Designing a minibinder against a virulence-associated protein

A phenylalanine, set on a short loop between strands, was the most distinctive residue of the site on this target, a Rhodococcus equi virulence-associated protein from Halomonas (possibly a single domain). Around it lay leucine, isoleucine and tyrosine side chains and two strands rich in glycine. Every structure and binding outcome described here was computed, not measured.

Target sequence: MNAPLIIDKQLIAHDFRVAMHGKLEPEKIYDVTKTLVASRKSYPAKGSLASLIFYLKFQLNITDGKSFDGHAGSASSPGGGTFFGHVYTDDLERLYRDTVSFEFQATPVYLSILYFDSHSKLLGHFQTGAVSIVTGVGGGKGKWH

Starting binder: QTFRDLYERFKRLFKKNKKKFASFFGDDFADFDFVEEVFKALEKLKDLEGSKEMLKQSLESAEEYAKSGDKGKKAFAEFSADFIKEFLKLL

Computed backbone of the complex, before any changes:
């Protein structure tokens, strides 16, 4: 029963490792893939991003939940679009309350967004294997409403 | 001539022009350390094979946006193009 979900996380983790090889430090690749596989609760979400050169705006809405708005500086290709995936967090209320910053990693076929509190503690993350029209990495600030 | 020297130069230039950029991007942009985030991202990618092509695509985009009639967008695009040209010399 859980095999499709488990397979999806492992596939996303594999695609992330392949895509980020040589782009992120091996330790960071390991940490992200470990967190990706370990998350226990997931929440469907849809979002969008738009770019102007290295400036990005992100929006993400958790189904029946709050919406995230953020902006980033990045090293990424020009682009924009919409995407669907899941937010993973063990404490949704803490994610909503304490998020102040985020990082993202994207390839043509993968997007990962990591959410942090003021002490750089990972509160949750968004993962999708949907086609992304932005390739690169970046970070910035944002909050849930 | 180092990555650090380029960072410091463009951080100073960004601060000098911040009001001009903020007129296009709004208040959140003014309180956001955009240049630091860009350089952290580029530092992760500076030695990667695909980085030159991505930066060339970004330069083309910046040069297109530099034709804008909006003074803030134009100024940001010109700043970005100058930065990309200098960064490409380091690769």
């Amino acid at each position: 029963m859980n095999a499709p979900l488990i397979i999806d996380k492992q596939l996303i983790a594999h695609d992330f490792r392949v895509a980020m090889h040589g782009k992120l430090e091996p330790e960071k690749i390991y940490d992200v893939t470990k967190t990706l596989v370990a998350s226990r609760k997931s929440y469907p979400a849809k979002g969008s991003l738009a770019s102007l050169i290295f400036y990005l705006k992100f929006q993400l809405n958790i189904t029946d939940g709050k919406s995230f708005d953020g902006h980033a500086g990045s090293a990424s290709s020009p682009g924009g679009g919409t995407f669907f995936g899941h937010v993973y967090t063990d404490d949704l209320e803490r994610l909503y309350r304490d998020t102040v910053s985020f990082e993202f990693q994207a390839t043509p076929v993968y997007l990962s967004i990591l959410y942090f509190d003021s002490h750089s503690k990972l509160l949750g993350h968004f993962q999708t294997g949907a086609v992304s029209i932005v390739t690169g990495v970046g970070g910035g600030k944002g909050k849930w409403h | 001539q180092t990555f650090r020297d380029l960072y410091e130069r463009f951080k100073r230039l960004f601060k000098k022009n911040k009001k001009k950029f903020a007129s296009f991007f709004g208040d959140d942009f003014a309180d956001f350390d955009f240049v630091e985030e860009v350089f952290k991202a580029l530092e992760k990618l500076k030695d990667l094979e695909g980085s030159k092509e991505m930066l060339k695509q970004s330069l083309e985009s910046a040069e297109e946006y530099a034709k804008s009639g909006d003074k803030g967008k134009k100024a940001f695009a010109e700043f970005s193009a100058d930065f990309i040209k200098e960064f490409l010399k380091l690769l």

The 91-residue binder had five helices. Its F34, V38, F83 and I84 lay against that phenylalanine, target F54. Each variant was compared with the parent sequence, meaning the best design up to that point, and replacements always refer to the binder.

1. If L45W+K73V were made, binding would probably be severely compromised. Binder L45, in helix 3, had grazed target A75, and K73, in helix 5, had rested on target L52. The variant could not be placed reliably on the target, so crowding by the tryptophan was only a possible explanation.

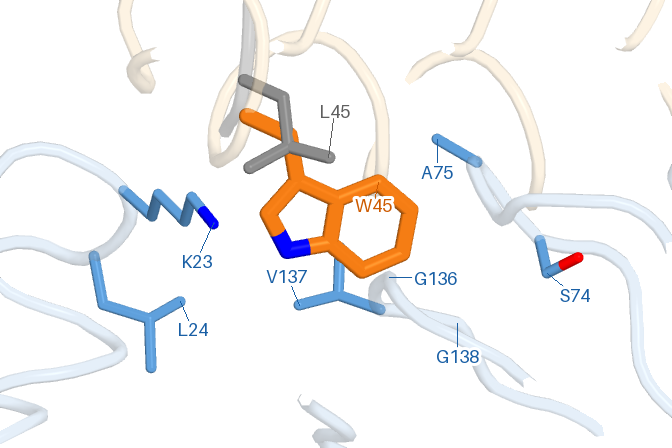
L45W overlaid on the earlier pose near target S74, A75 and V137, with the old side chain gray, the new one orange and target residues blue. In every panel, a dashed line is a polar contact in that particular model; the text follows the consensus of the predictions, so the two can differ.

2. What E37G+K44R+S80N did to predicted binding was reduce it. In helix 3, the arginine gained a salt bridge to target E103 and a hydrogen bond to the backbone of G138. Binder N80 reached target F54 as well as I53. However, glycine gave up most of the packing of binder E37 on target G73 and G139, and may also have loosened the helix.

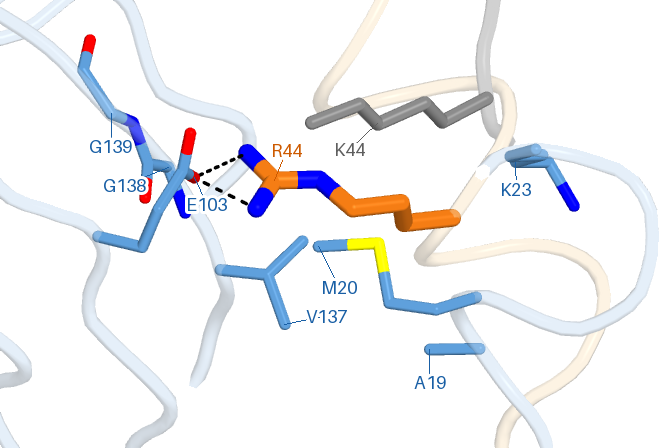
K44R near target M20, E103 and G138.

3. Next to the parent sequence, F32H+L42A+M54F was predicted to bind far worse. The binder's loop residue F32 had covered target H71, A72 and G140, while its L42 and M54 had both touched target A75. Three hydrophobic contacts changed in polarity or size at once, and no dependable pose remained to tell their effects apart.

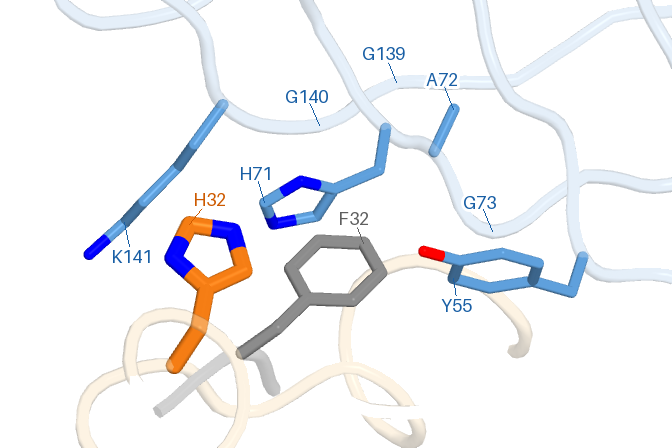
F32H overlaid on the earlier pose near target H71, A72 and G140.

4. For F32I+E37Q, binding probably deteriorated sharply. Both original residues had lain over the target's glycine-rich strands, where a flat ring can rest close to the backbone. Branched isoleucine may have fitted less well there, but the variant had no trustworthy pose, and the loss of charge at binder position 37 could also have mattered.

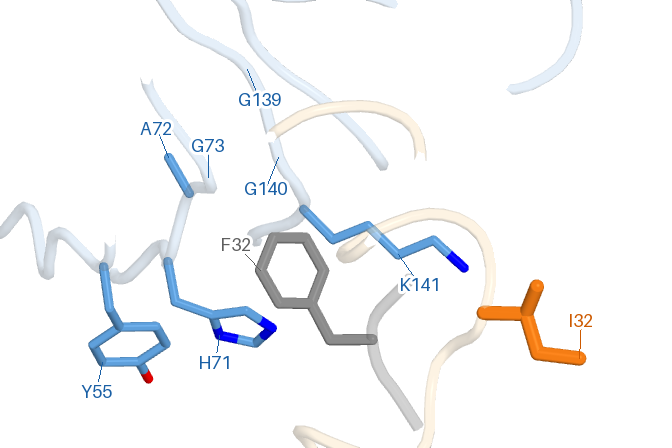
F32I overlaid on the earlier pose near target H71, A72 and G140.

5. If S23K+F25L+K44R were made, binding would probably be about the same. Binder position 23 made no lasting contact either way. In helix 1, L25 kept target Y55 but lost L52, while binder R44 again bonded to target E103 and G138. An attractive salt bridge thus came with no net gain, and the parent sequence stayed.

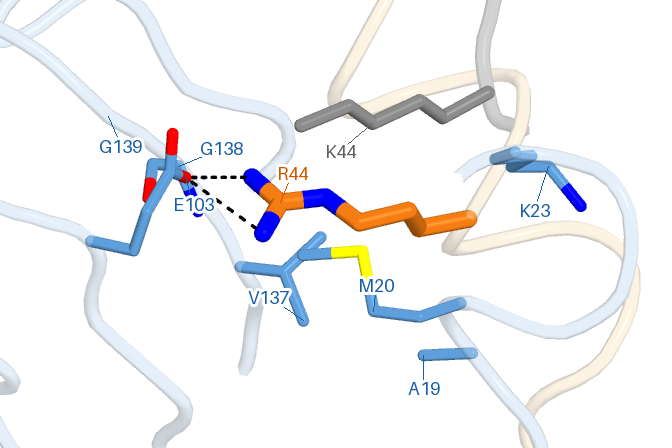
K44R beside target E103, V137 and G138.

6. What F25M+M54L did to modelled binding was reduce it greatly. Binder M25 made a backbone hydrogen bond to target Y55 but lost L52. In helix 4, leucine kept only target S76 of the three residues methionine had touched. Binder E37 also came near target E103, a like charge. Thinner packing and repulsion may both have contributed.

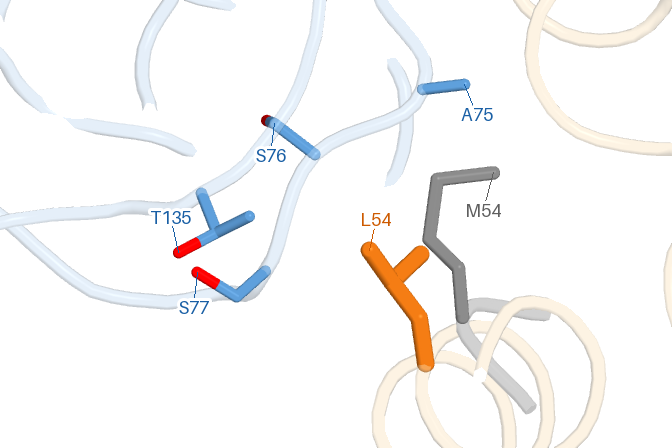
M54L near target A75, S76 and S77.

7. Next to the parent sequence, V38L+A62Y+I84W was expected to bind much more weakly. Binder V38 and I84 had flanked target F54, and A62 had touched target I53. All three replacements added bulk around the same loop, which suggested overcrowding, although no reliable pose was available to confirm it.

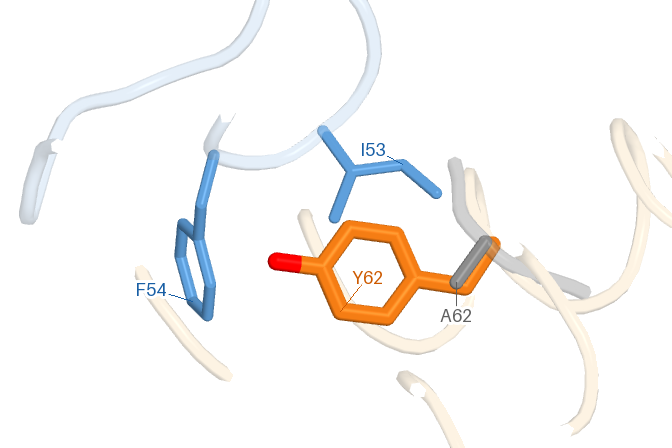
A62Y overlaid on the earlier pose near target I53 and F54.

8. For K15E+L48F+I84L, binding probably improved. Binder position 15 stayed away from the interface, and L84 met target F54 as isoleucine had. The binder's loop residue 48 traded target G22 and K23 for a light touch on V137, while its K44 reached target A19. These contacts did not readily explain the gain. All three replacements entered the parent sequence.

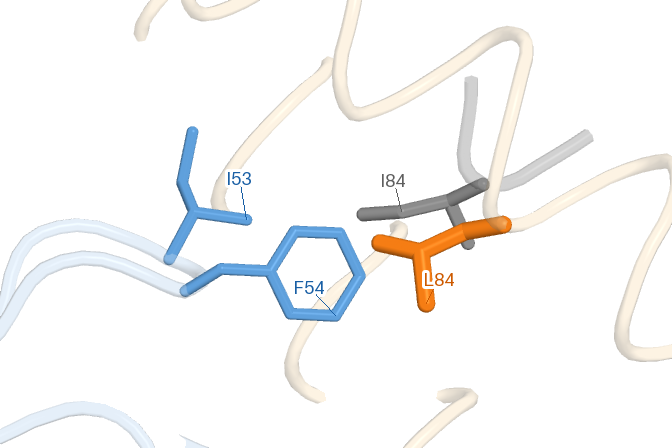
I84L beside target I53 and F54.

9. If D28N+F48Y+S80G were made, binding would probably be badly compromised. In helix 2, asparagine made a backbone hydrogen bond to target H71 but lost aspartate's hydrogen bond and packing with Y55. Binder Y48 found no stable partner, and G80 only brushed target I53 and F54. Binder Y65 and K73 also lost target I53 and L52, respectively, so poorer coverage of the hydrophobic patch was a plausible cause.

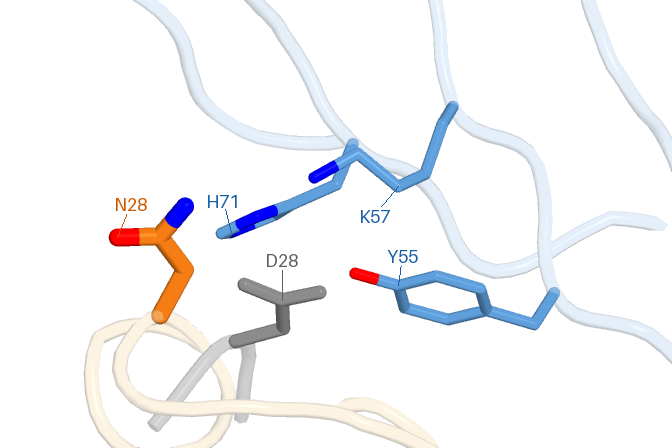
D28N near target Y55, K57 and H71.

10. What F29V+M54L+F76W did to predicted binding was improve it. Binder V29 still touched target Y55, and L54 kept target S76, S77 and T135. In helix 5, tryptophan, whose ring NH is a donor that phenylalanine lacks, hydrogen-bonded to the backbone of target L52. Its packing shifted to target F54, which binder F10 and F87 now also reached. This fuller enclosure may have driven the gain, though no replacement was isolated. All three were carried forward, including the M54L that had been part of a loss in variant 6.

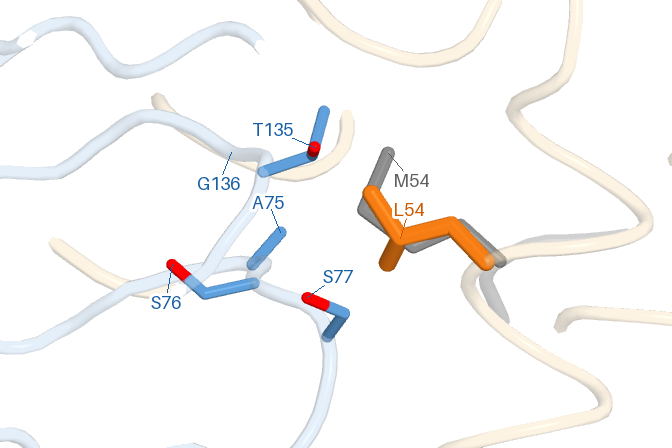
M54L near target S76, S77 and T135.

11. Next to the parent sequence, E37D+L54Y was predicted to bind far worse. The shorter aspartate kept target G139 but lost G73, and tyrosine left target S76 and S77 for T135 and G136. Binder D28 and D31 lost hydrogen bonds to target H71, and binder F32 lost target G140. The altered side chain lengths may have shifted how the binder sat.

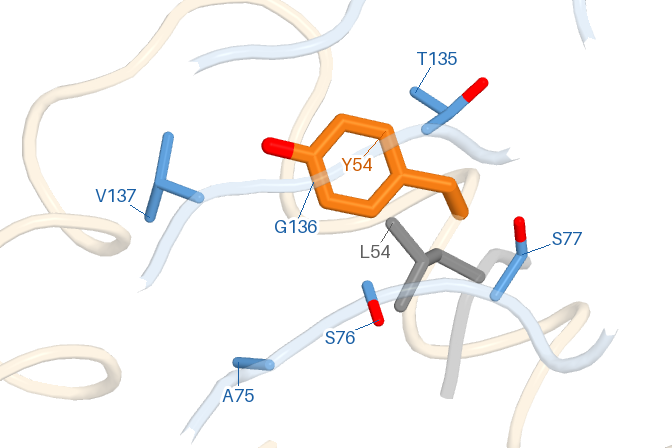
L54Y near target S76, T135 and G136.

12. For D5E+F25L, binding probably improved. Binder position 5 had no regular target contact. Where phenylalanine had by now touched only target Y55, leucine also reached L52 and made a backbone hydrogen bond to K57. Binder V29 gained a backbone hydrogen bond to target Y55, and F32 packed on that tyrosine, although D31 lost its bond to target H71. Since F25L had been part of the neutral variant 5, any benefit may have depended on its neighbours. Both replacements were kept.

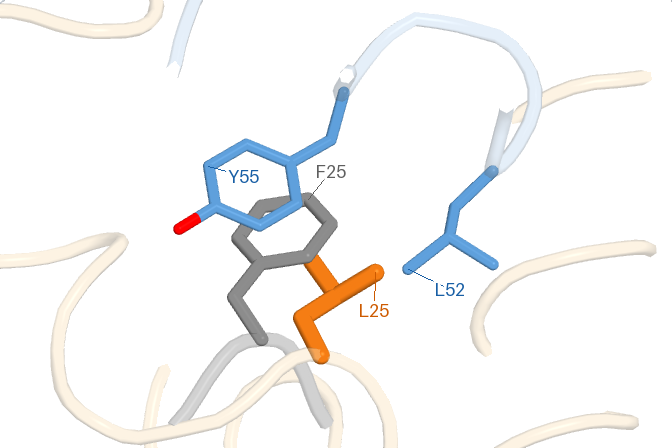
F25L beside target L52 and Y55.

13. If V38N+L42V+K44R were made, binding would probably be heavily compromised. Binder V38 had met target F54 and G73, L42 had met target A75, and K44 had scarcely reached the target. No credible pose emerged. Polar asparagine against an aromatic ring was a reasonable suspect, as was the shorter valine, whereas arginine had been tolerated in variant 5.

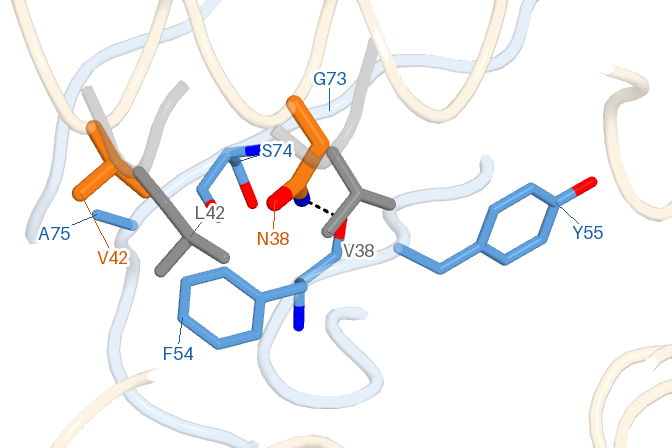
V38N+L42V near target F54, G73 and A75.

14. What A41L+L42R+K44Y did to expected binding was reduce it markedly. Binder L41 kept target S74 and A75 but lost V137, and R42 left target A75. Binder Y44 hydrogen-bonded to target E103, and D28 gained a salt bridge to target K57. Meanwhile binder F10 lost target F54, and F32 lost target G140 and K141. The new polar bonds apparently could not make up for disturbed packing.

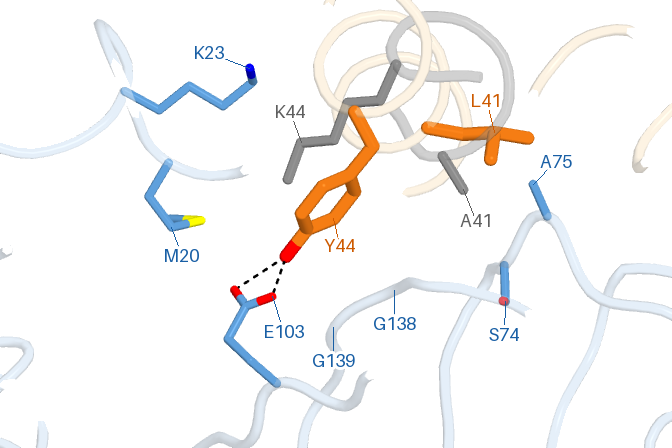
K44Y+A41L near target S74, A75, E103 and G138.

15. Next to the parent sequence, D31W+L54M was modelled as binding far worse. Binder D31 had only skimmed target H71, while L54 had lain on target S76, S77 and T135. Methionine had served in earlier parent sequences, which cast more suspicion on the bulky tryptophan, but without a reliable pose the cause stayed open.

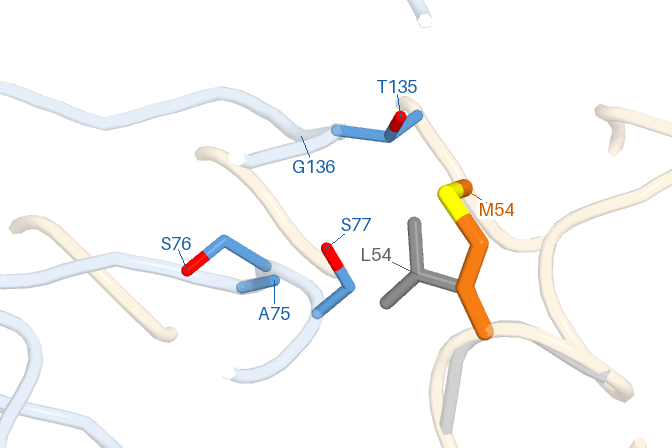
L54M overlaid on the earlier pose near target S76, S77 and T135.

16. For F32Q+F87V, binding probably deteriorated. Binder F32 had spanned target Y55, H71, A72, G140 and K141, whereas glutamine barely reached K141. Valine at binder position 87 fell short of target F54. The backbone hydrogen bonds of binder L25 and V29 also vanished. A new salt bridge from binder D33 to target K141 seemed a poor exchange for two aromatic rings.

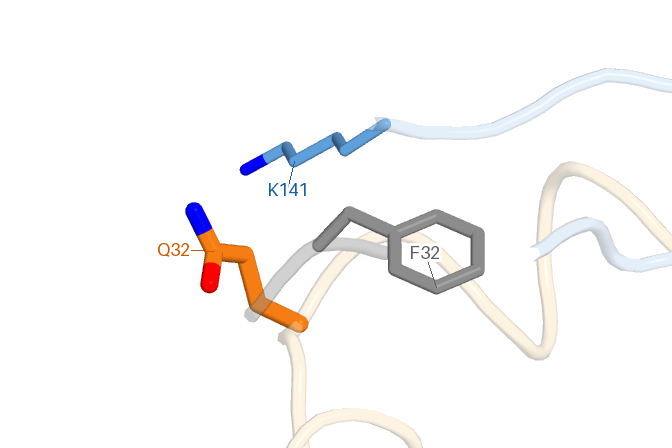
F32Q near target K141, with the old binder overlaid on the new pose.

The best design overall was variant 12, which carried D5E+K15E+F25L+F29V+L48F+M54L+F76W+I84L. It was predicted to bind far better than the starting binder, with a confidently modelled interface.

Final binder: QTFRELYERFKRLFEKNKKKFASFLGDDVADFDFVEEVFKALEKLKDFEGSKELLKQSLESAEEYAKSGDKGKKAWAEFSADFLKEFLKLL

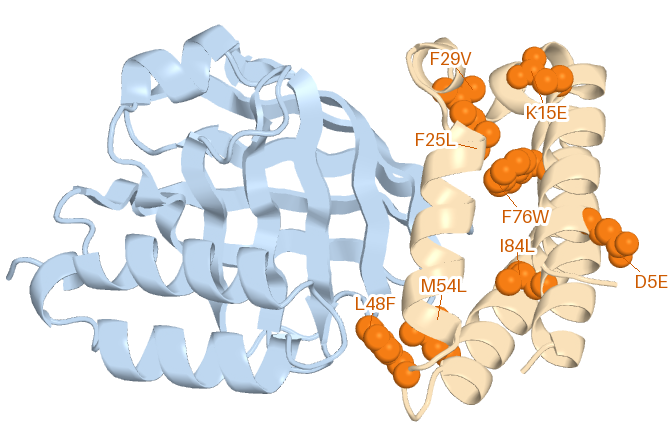
The final complex, with the target pale blue, the binder pale orange and side chains that differ from the start as orange spheres.

Because replacements always came in groups, the predictions favored patterns more firmly than single residues. Foremost was a hydrophobic enclosure of target F54 by binder F10, F34, V38, W76, L84 and F87, with W76 also bonding to the backbone of target L52. Beside it, moderately sized aliphatic residues at binder positions 25 and 29 suited target Y55.

Over the target's glycine-rich strands, the predictions favored a flat aromatic ring at binder position 32 and the reach of glutamate at 37. Near target A75 and S76, they favored a small binder A41, a nonpolar L42, and leucine or methionine at 54. They argued against adding bulk at several positions around the target's F54 loop, putting polar residues or glycine in place of packing side chains, and trading close packing for salt bridges at the rim.